# Substitutions in a nanobody designed against Cytochrome C biogenesis protein

Target, Cytochrome C biogenesis protein from Veronia: MAKNTLPSDSEKFAVVFTTYSDDAMGKLLIHTLLEEKWAACIQVYPVQSFYNWQGEIQSDDEKLVLIKTRRALFDGLCARILSLHSYEVPEIVMLPVMDGAADYLEWIKTNCRQA

Starting nanobody, numbered sequentially along the chain: QVQLQESGGGLVQAGGSLRLSCVASGRGIILRQWVWFRQAPGKERKFVAAIVGEFIIYAESVKGRFTISRDNAKNTVHLQMNSLKPEDTAVYYCHSFIEEVLQQYWGKGTQVTVSS

The predicted pose of the binder on its target:
């Protein structure tokens, strides 16, 4: 099969990161994103976050959320997360997937909404 | 166009109950997601309860006291709030999302005030 990386942005993939601290809000986010097919898979890791806020270093226990999705969906996914998230400025960052096992990438494609 | 309208707010003493309703108006809609948020003065908006497809999710602070339910025939979601506490004082907002048009909708909110 010819590799179609150059001409097709529709075949590009991403891992999108966000965080939450409240488990109920996290369940809302995760179920919403999967039910509406913004994501094929969501993985969650406990993390300790450190950051500057209002001139002081803060520390929080949070969950880091890894969202496996199609790159073309990022704008809609980001808007959906913002509509639900309790933080006024939530962390939402996209990392491109540069390559992956073909069957796994196809699985992401078939389990996400069309852009 | 879909519009959401909350009702049922008011003043109640601690330990009391209120039942909020949110009615969706629009043609031929079936909403599969209903979310209640609340916002106290000077604080960030917080999640309260949701129906997402067949799943029901509650914030920890309201579990056992609040019950969310829906009536699809009337395009309405309800929030039964029992054993109310002063900490529940807030404006309560109804929120939904329609996948087919990728649009989110918010009500204007209804005030709930719980006096001690």
């Amino acid at each position: 099969m010819a590799k179609n990386t150059l001409p097709s942005d529709s075949e590009k993939f991403a891992v999108v990161f966000t965080t939450y601290s409240d488990d109920a809000m996290g369940k809302l986010l995760i179920h919403t994103l999967l039910e509406e097919k913004w994501a094929a898979c969501i993985q969650v890791y406990p993390v300790q976050s450190f950051y500057n806020w209002q001139g002081e270093i803060q520390s929080d226990d949070e969950k880091l959320v890894l969202i496996k999705t199609r790159r073309a969906l990022f704008d809609g996914l980001c808007a959906r997360i913002l509509s639900l998230h309790s933080y006024e400025v939530p962390e939402i960052v996209m990392l491109p997937v540069m390559d992956g096992a073909a069957d796994y990438l196809e699985w992401i494609k078939t389990n996400c909404r069309q852009a | 166009q879909v519009q959401l309208q909350e009702s049922g707010g008011g003043l109640v003493q601690a330990g009391g109950s209120l039942r909020l309703s949110c009615v969706a108006s629009g043609r031929g809609i079936i909403l599969r997601q209903w979310v209640w948020f609340r916002q106290a003065p000077g604080k960030e908006r917080k999640f309260v309860a949701a129906i997402v497809g067949e799943f029901i999710i509650y914030a920890e602070s309201v579990k056992g006291r609040f019950t969310i339910s829906r009536d699809n025939a009337k395009n309405t979601v309800h929030l039964q709030m029992n054993s109310l506490k002063p900490e529940d004082t807030a404006v309560y907002y109804c929120h939904s999302f329609i996948e087919e048009v990728l649009q989110q909708y918010w009500g204007k909110g209804t005030q709930v005030t719980v006096s001690s």

Every structure and outcome here reflects how a prediction model sees the interface, and none was measured in a laboratory.

## 1. Y58L

With the starting nanobody as the template, what happens when Y58L replaces an aromatic side chain in CDR2 with an aliphatic one?

Predicted binding is essentially unchanged, and the template stays. Tyrosine and leucine both only graze the target's A24, so neither the ring nor its hydroxyl seems to contribute much to the interface.

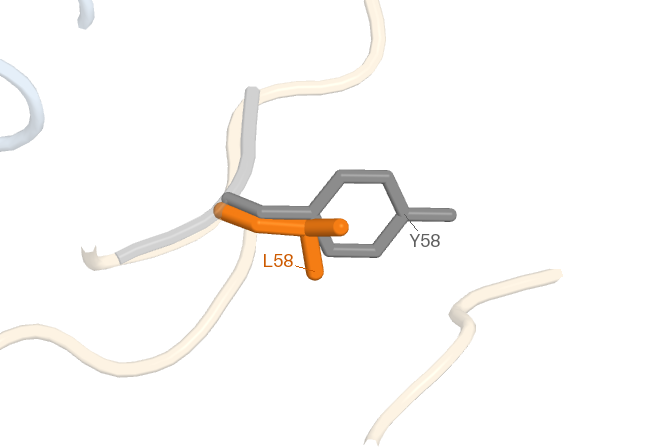
Y58L has no target residue near enough to draw; close-ups show the old side chain in gray, the new one in orange and any target residues in blue. Dashes in these pictures mark polar contacts in a single prediction; the text counts only contacts that most of the models share.

## 2. G28N

Does it matter if G28N gives a CDR1 glycine a polar side chain?

The calculation is indifferent, so the template keeps G28. Neither residue makes a lasting contact with the target, which leaves the new amide without an evident partner there.

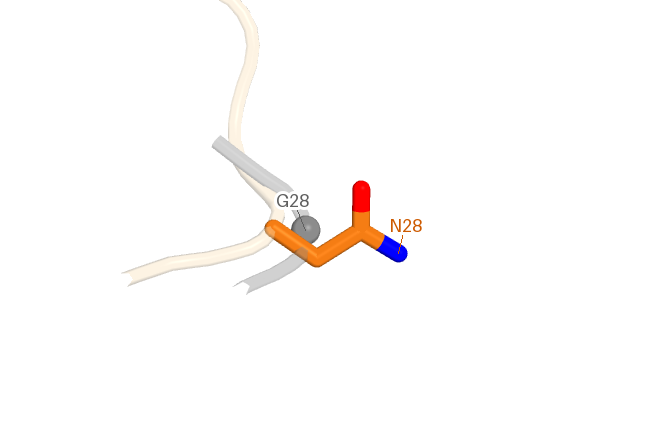
G28N, with no target residue within drawing range.

## 3. H95N

How does the design respond to H95N, which exchanges a CDR3 histidine for a smaller amide?

This substitution is predicted to strengthen binding, and the mutant becomes the template. H95 forms a hydrogen bond with the target's R80, whereas N95 only brushes the target's S83, so the local contacts do not explain the gain.

The nanobody also shifts on the target. Its framework residue F37 gains packing against the target's H85 and S86, and its A50 meets the target's L28. In exchange, the binder's Q33 loses a hydrogen bond to T32, V35 leaves L28, and E99 stops packing on E36. The smaller residue may let the whole binding face settle into a better fit.

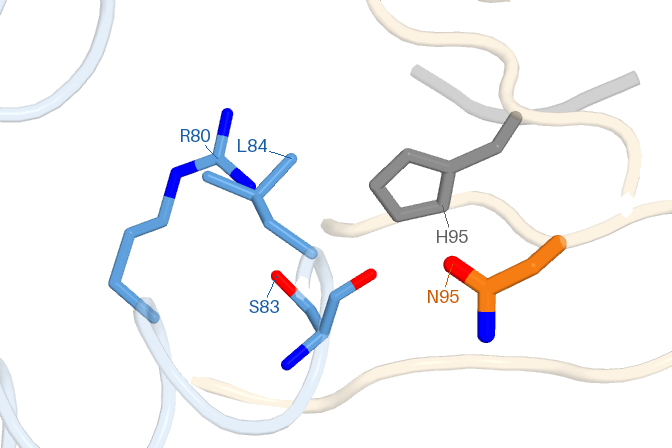
H95N beside the target's R80, S83 and L84.

## 4. F97D

What follows when F97D puts a short acid in place of a CDR3 phenyl ring?

The mutant is strongly disfavored by the calculation and is dropped. In the template, F97 lies against A79, R80 and S83 on a target helix; with aspartate, the nanobody cannot be placed reliably. A salt bridge to R80 might look possible, but arginine also offers a hydrocarbon stem and a flat face to pack on. Losing the ring's coverage while pulling a charge out of water is the likely cost.

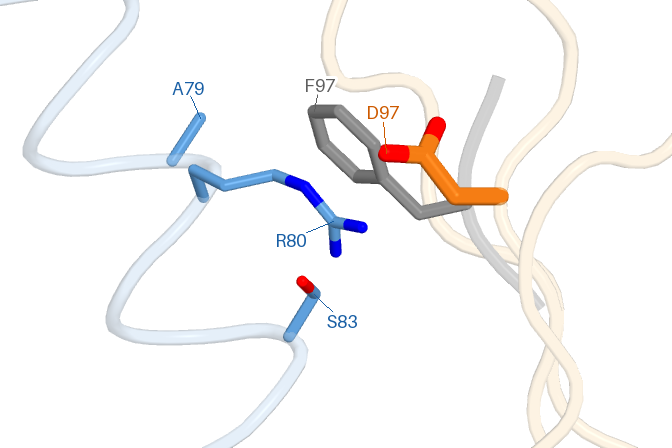
F97D laid onto the template's pose, with the target's A79, R80 and S83.

## 5. F97Y

What about F97Y, which keeps that ring and adds a hydroxyl?

It is predicted to weaken binding, so F97 stays. Tyrosine still packs on the target's R80 but trades A79 and S83 for E36, and the pose moves. The binder's R32 gains a salt bridge to the target's E35, while its Q33 and V35 recover their contacts with T32 and L28.

However, the packing that the binder's F37 and A50 gained with H95N disappears. The hydroxyl may fit poorly against the helix, pushing the nanobody back toward its earlier arrangement.

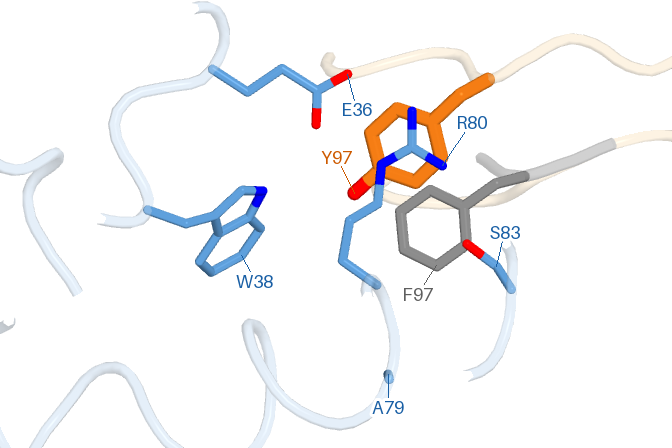
F97Y among the target's E36, W38, A79, R80 and S83.

## 6. F55I+F97L

What is the effect of F55I+F97L, which turns a ring in CDR2 and another in CDR3 into branched aliphatic side chains?

Binding is predicted to weaken sharply, and neither substitution is kept. The template's F55 rests on the target's L28 and H31, and its F97 on A79, R80 and S83. The mutant has no dependable pose. Both new residues are hydrophobic, which suggests that size or shape matters too, but the loss cannot be assigned to either one.

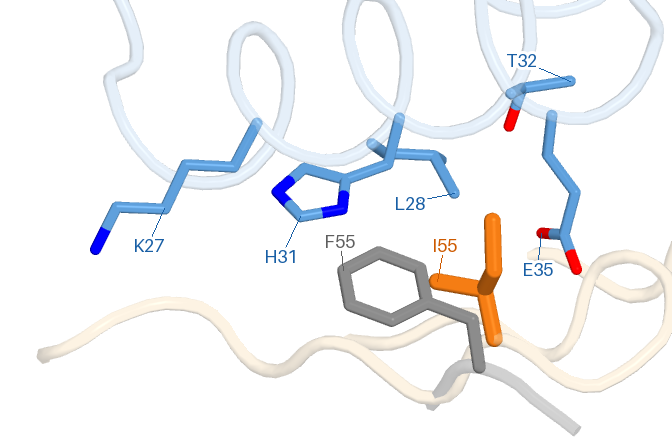
F55I with the target's K27, L28, H31, T32 and E35.

## 7. V52E+F55Q

How does V52E+F55Q fare, making two hydrophobic CDR2 residues polar?

The calculation disfavors the pair heavily, leaving the template as it is. The binder's V52 and F55 both cover the target's L28, with F55 also reaching H31, and no convincing binding arrangement emerges once they are replaced. Polar groups are probably poor cover for that leucine, and the glutamate may also be repelled by the target's nearby E35 and E36. The two effects are not separated here.

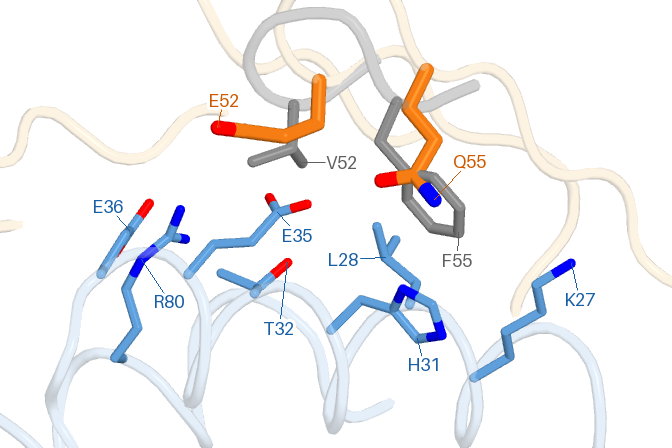
V52E+F55Q near the target's K27, L28, H31, T32, E35, E36 and R80.

## 8. F55R

What does a long, positively charged side chain do in CDR2, as in F55R?

F55R is predicted to strengthen binding greatly, and this mutant is the new template. Phenylalanine packs on the target's L28 and H31. Arginine gives up L28 but keeps the packing on H31, adds a hydrogen bond to it, and forms a salt bridge with the target's E35.

Elsewhere, the binder's framework R45 gains a hydrogen bond to the backbone of the target's S86, while the binder's A50 leaves L28. Arginine plausibly suits this spot because it is long enough to pack on the helix and still bring its charge to an acidic neighbor.

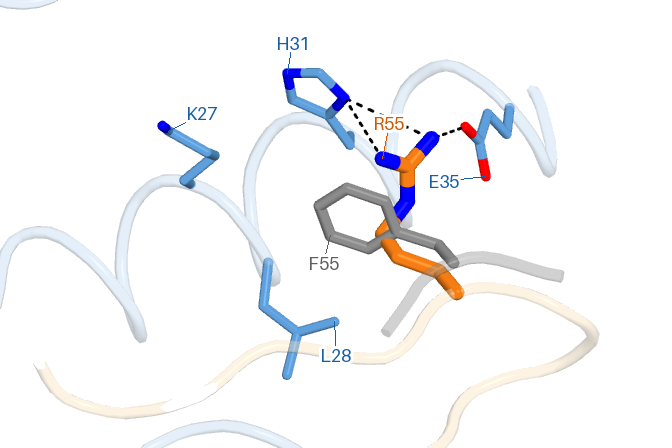
F55R facing the target's K27, L28, H31 and E35.

## 9. Q33D+R55Y

Where does Q33D+R55Y lead, with an acid in CDR1 and a ring back in CDR2?

The pair is favored by the calculation, and both substitutions enter the template. Q33 makes hydrogen bonds to the target's R80 and the backbone of S83. D33 instead forms a salt bridge with R80, although it also sits near the target's negatively charged E36.

Y55 loses arginine's hydrogen bond to H31 and its salt bridge to E35, and packs on the target's L28 and H31. The binder's A50 returns to L28, and its E99 is no longer close to the like charge of E36. The new charge pairing and restored packing may together outweigh the losses, but neither substitution can be credited alone.

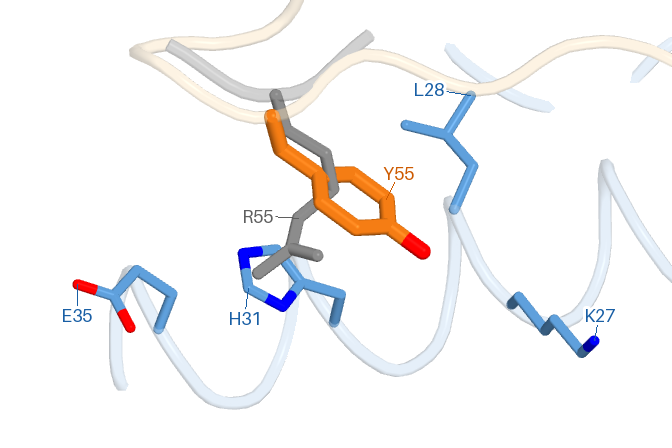
R55Y alongside the target's K27, L28, H31 and E35.

## 10. Y55S

What if Y55S keeps a hydroxyl at this CDR2 position but removes the ring?

A large loss of binding is predicted, so the template retains Y55. Tyrosine lies across the target's L28 and H31, while serine holds no consistent contact with the target. Since the charged arginine does well here, the trouble is more likely lack of reach and packing surface than polarity itself.

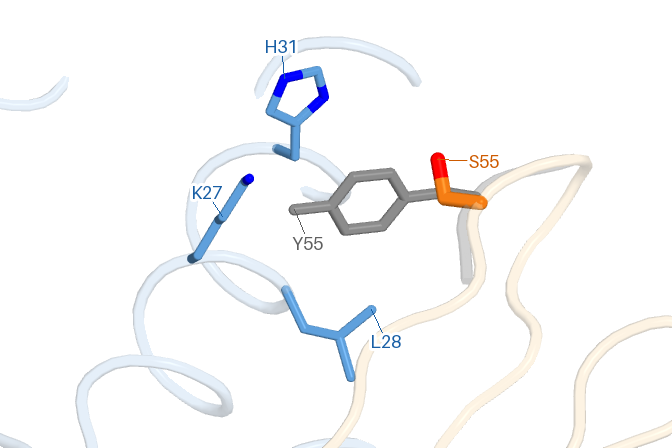
Y55S with the target's K27, L28 and H31.

## 11. I57E

How is I57E received, replacing a CDR2 isoleucine with an acid?

The calculation rates it about level with the template, which keeps I57. Both side chains pack on the target's A24, K27 and L28. Glutamate's methylene groups can presumably supply that contact while its charge stays exposed to water. No salt bridge with K27 appears, so bringing opposite charges near each other does not guarantee a pairing.

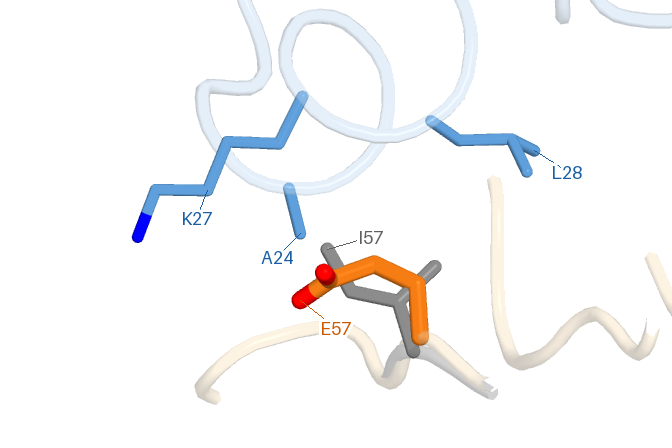
I57E next to the target's A24, K27 and L28.

## 12. V52Y

What comes of enlarging a CDR2 valine through V52Y?

The substitution is disfavored by the calculation and is not carried forward. Valine packs only on the target's L28. Tyrosine leaves L28 for H31, T32, E35 and E36 and forms a hydrogen bond to E36, while the binder's E99 gains packing on the target's R113.

These added contacts do not account for the result. One possibility is that covering the leucine is worth more than crowding a ring against polar residues that would otherwise be hydrated.

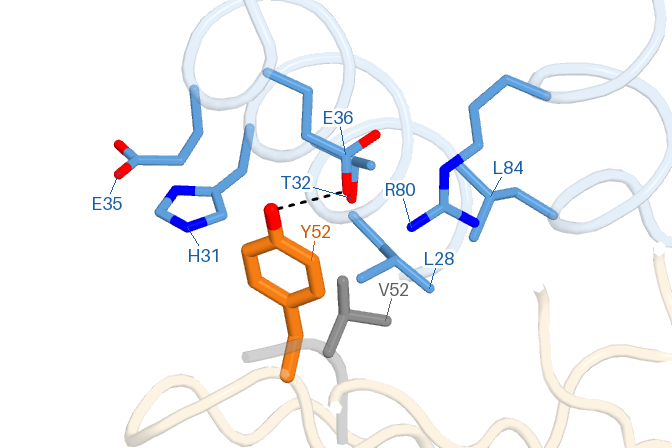
V52Y amid the target's L28, H31, T32, E35, E36, R80 and L84.

## 13. A59L

Does the extra hydrophobic bulk of A59L, further along CDR2, change anything?

There is no appreciable change in predicted binding, and A59 remains. Alanine and leucine alike only skim the target's D22 and A24. The position seems to lie at the rim of the interface, where a longer side chain finds nothing to fill.

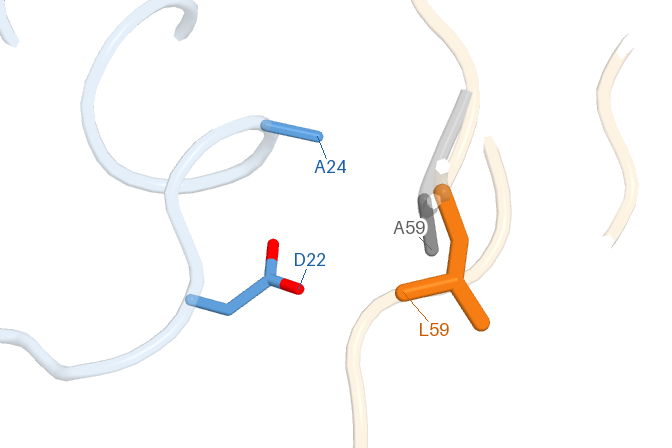
A59L near the target's D22 and A24.

## 14. V52I

How does V52I, which adds a single carbon to the CDR2 valine, compare with the template?

It is neither favored nor disfavored by the calculation, so V52 stays. Isoleucine packs on the target's L28 just as valine does. Taken with V52Y, this suggests that the position suits a compact hydrophobic residue that stays on the leucine.

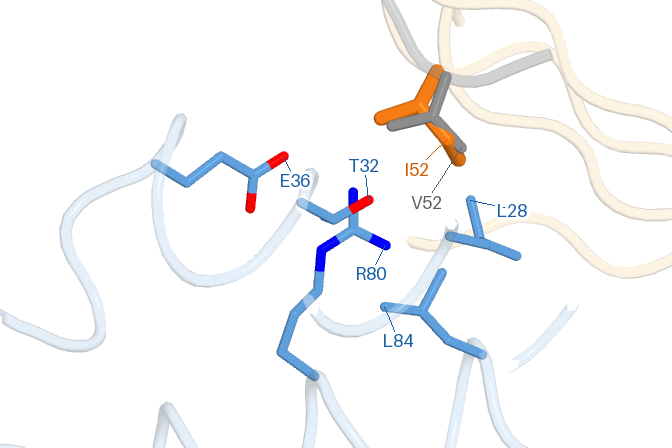
V52I with the target's L28, T32, E36, R80 and L84.

## 15. E99W

What results when E99W swaps a CDR3 acid for a large aromatic side chain?

Weaker binding is predicted, and the mutant is set aside. In the template, E99 forms a salt bridge with R113 in a target loop. Tryptophan packs on the same arginine but cannot balance its charge. Although aromatic rings often pair well with arginine, the ionic contact appears to be worth more here.

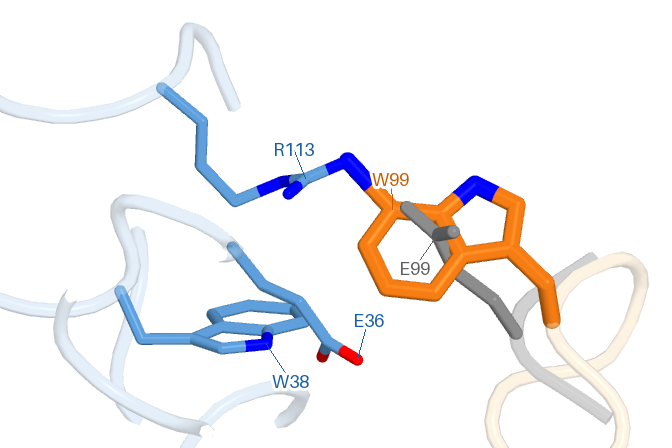
E99W beside the target's E36, W38 and R113.

## 16. Q104A

What does trimming a CDR3 glutamine to a methyl group, Q104A, do?

Predicted binding holds about steady, and the template is unchanged. Both residues pack on the target's S83. That contact probably relies on atoms near the backbone, with little help from the glutamine's amide.

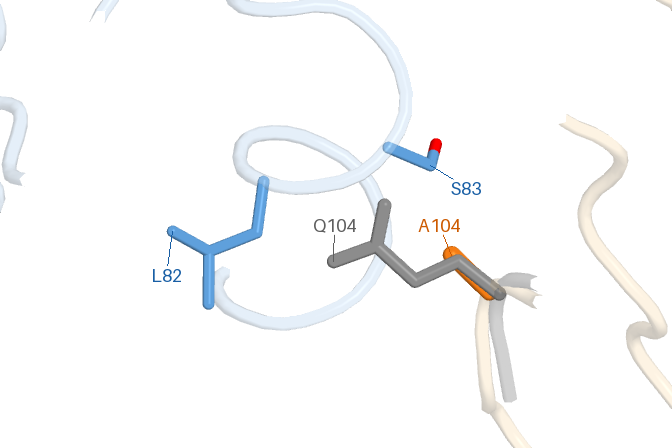
Q104A by the target's L82 and S83.

## 17. Y55L

How does Y55L, with a leucine in place of the CDR2 tyrosine, turn out?

The calculation finds little to choose between them, so Y55 is kept. Leucine retains the packing on the target's L28 but loses H31, while the binder's V52 gains a contact with the target's T32. A ring therefore seems dispensable if enough side chain remains to reach the helix. This casts some suspicion on F97L in the F55I+F97L mutant, though isoleucine differs in shape from leucine and the template has changed since then.

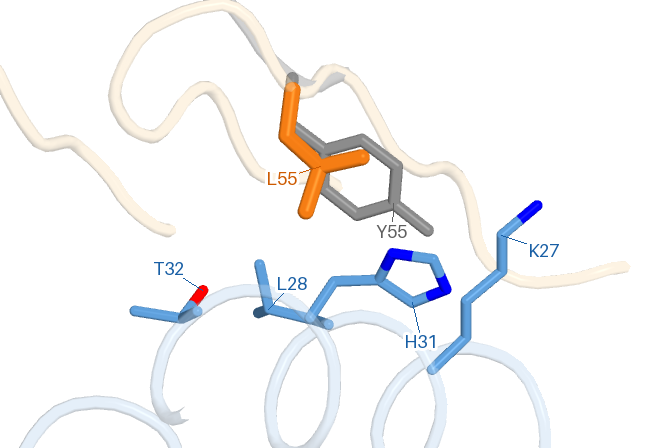
Y55L with the target's K27, L28, H31 and T32.

## The final design and what the target asks of a binder

The best design carries Q33D+F55Y+H95N relative to the start. It is strongly favored over the starting nanobody by the calculation, and its interface is predicted with confidence.

Final sequence: QVQLQESGGGLVQAGGSLRLSCVASGRGIILRDWVWFRQAPGKERKFVAAIVGEYIIYAESVKGRFTISRDNAKNTVHLQMNSLKPEDTAVYYCNSFIEEVLQQYWGKGTQVTVSS

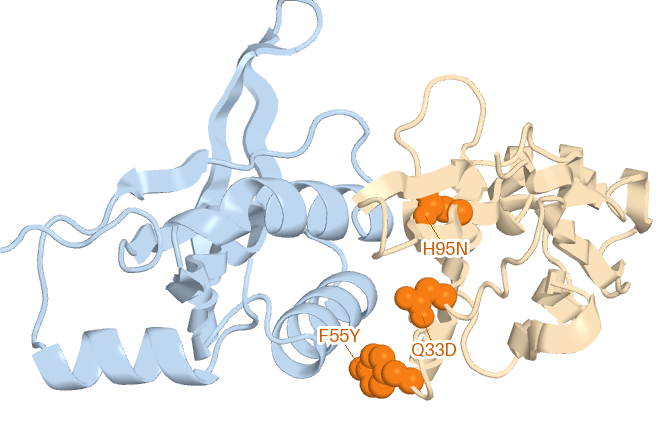
The final complex, with the target in pale blue, the binder in pale orange and the side chains changed by Q33D+F55Y+H95N as orange spheres.

The predictions favor hydrophobic cover for the target's L28 and its helical neighbors, supplied by the binder's F47, A50, V52, Y55 and I57. Position 52 does best with valine or isoleucine, while position 57 also accepts glutamate. Position 55 appears to need reach: tyrosine and leucine perform alike, and arginine, which engages the target's H31 and E35, is much preferred to phenylalanine.

Around the target's R80, the predictions favor phenylalanine at binder position 97 and asparagine over histidine at 95, in a pose where the binder's F37 lies on the target's L84, H85 and S86. The binder's acids D33 and E99 pair with the target's R80 and R113, although D33 is assessed only together with Y55.

The substitutions to avoid, by these predictions, are aspartate or tyrosine at binder position 97, serine at 55, tyrosine at 52 and tryptophan at 99, along with the pairs F55I+F97L and V52E+F55Q. Those tried at binder positions 28, 58, 59 and 104 make little predicted difference.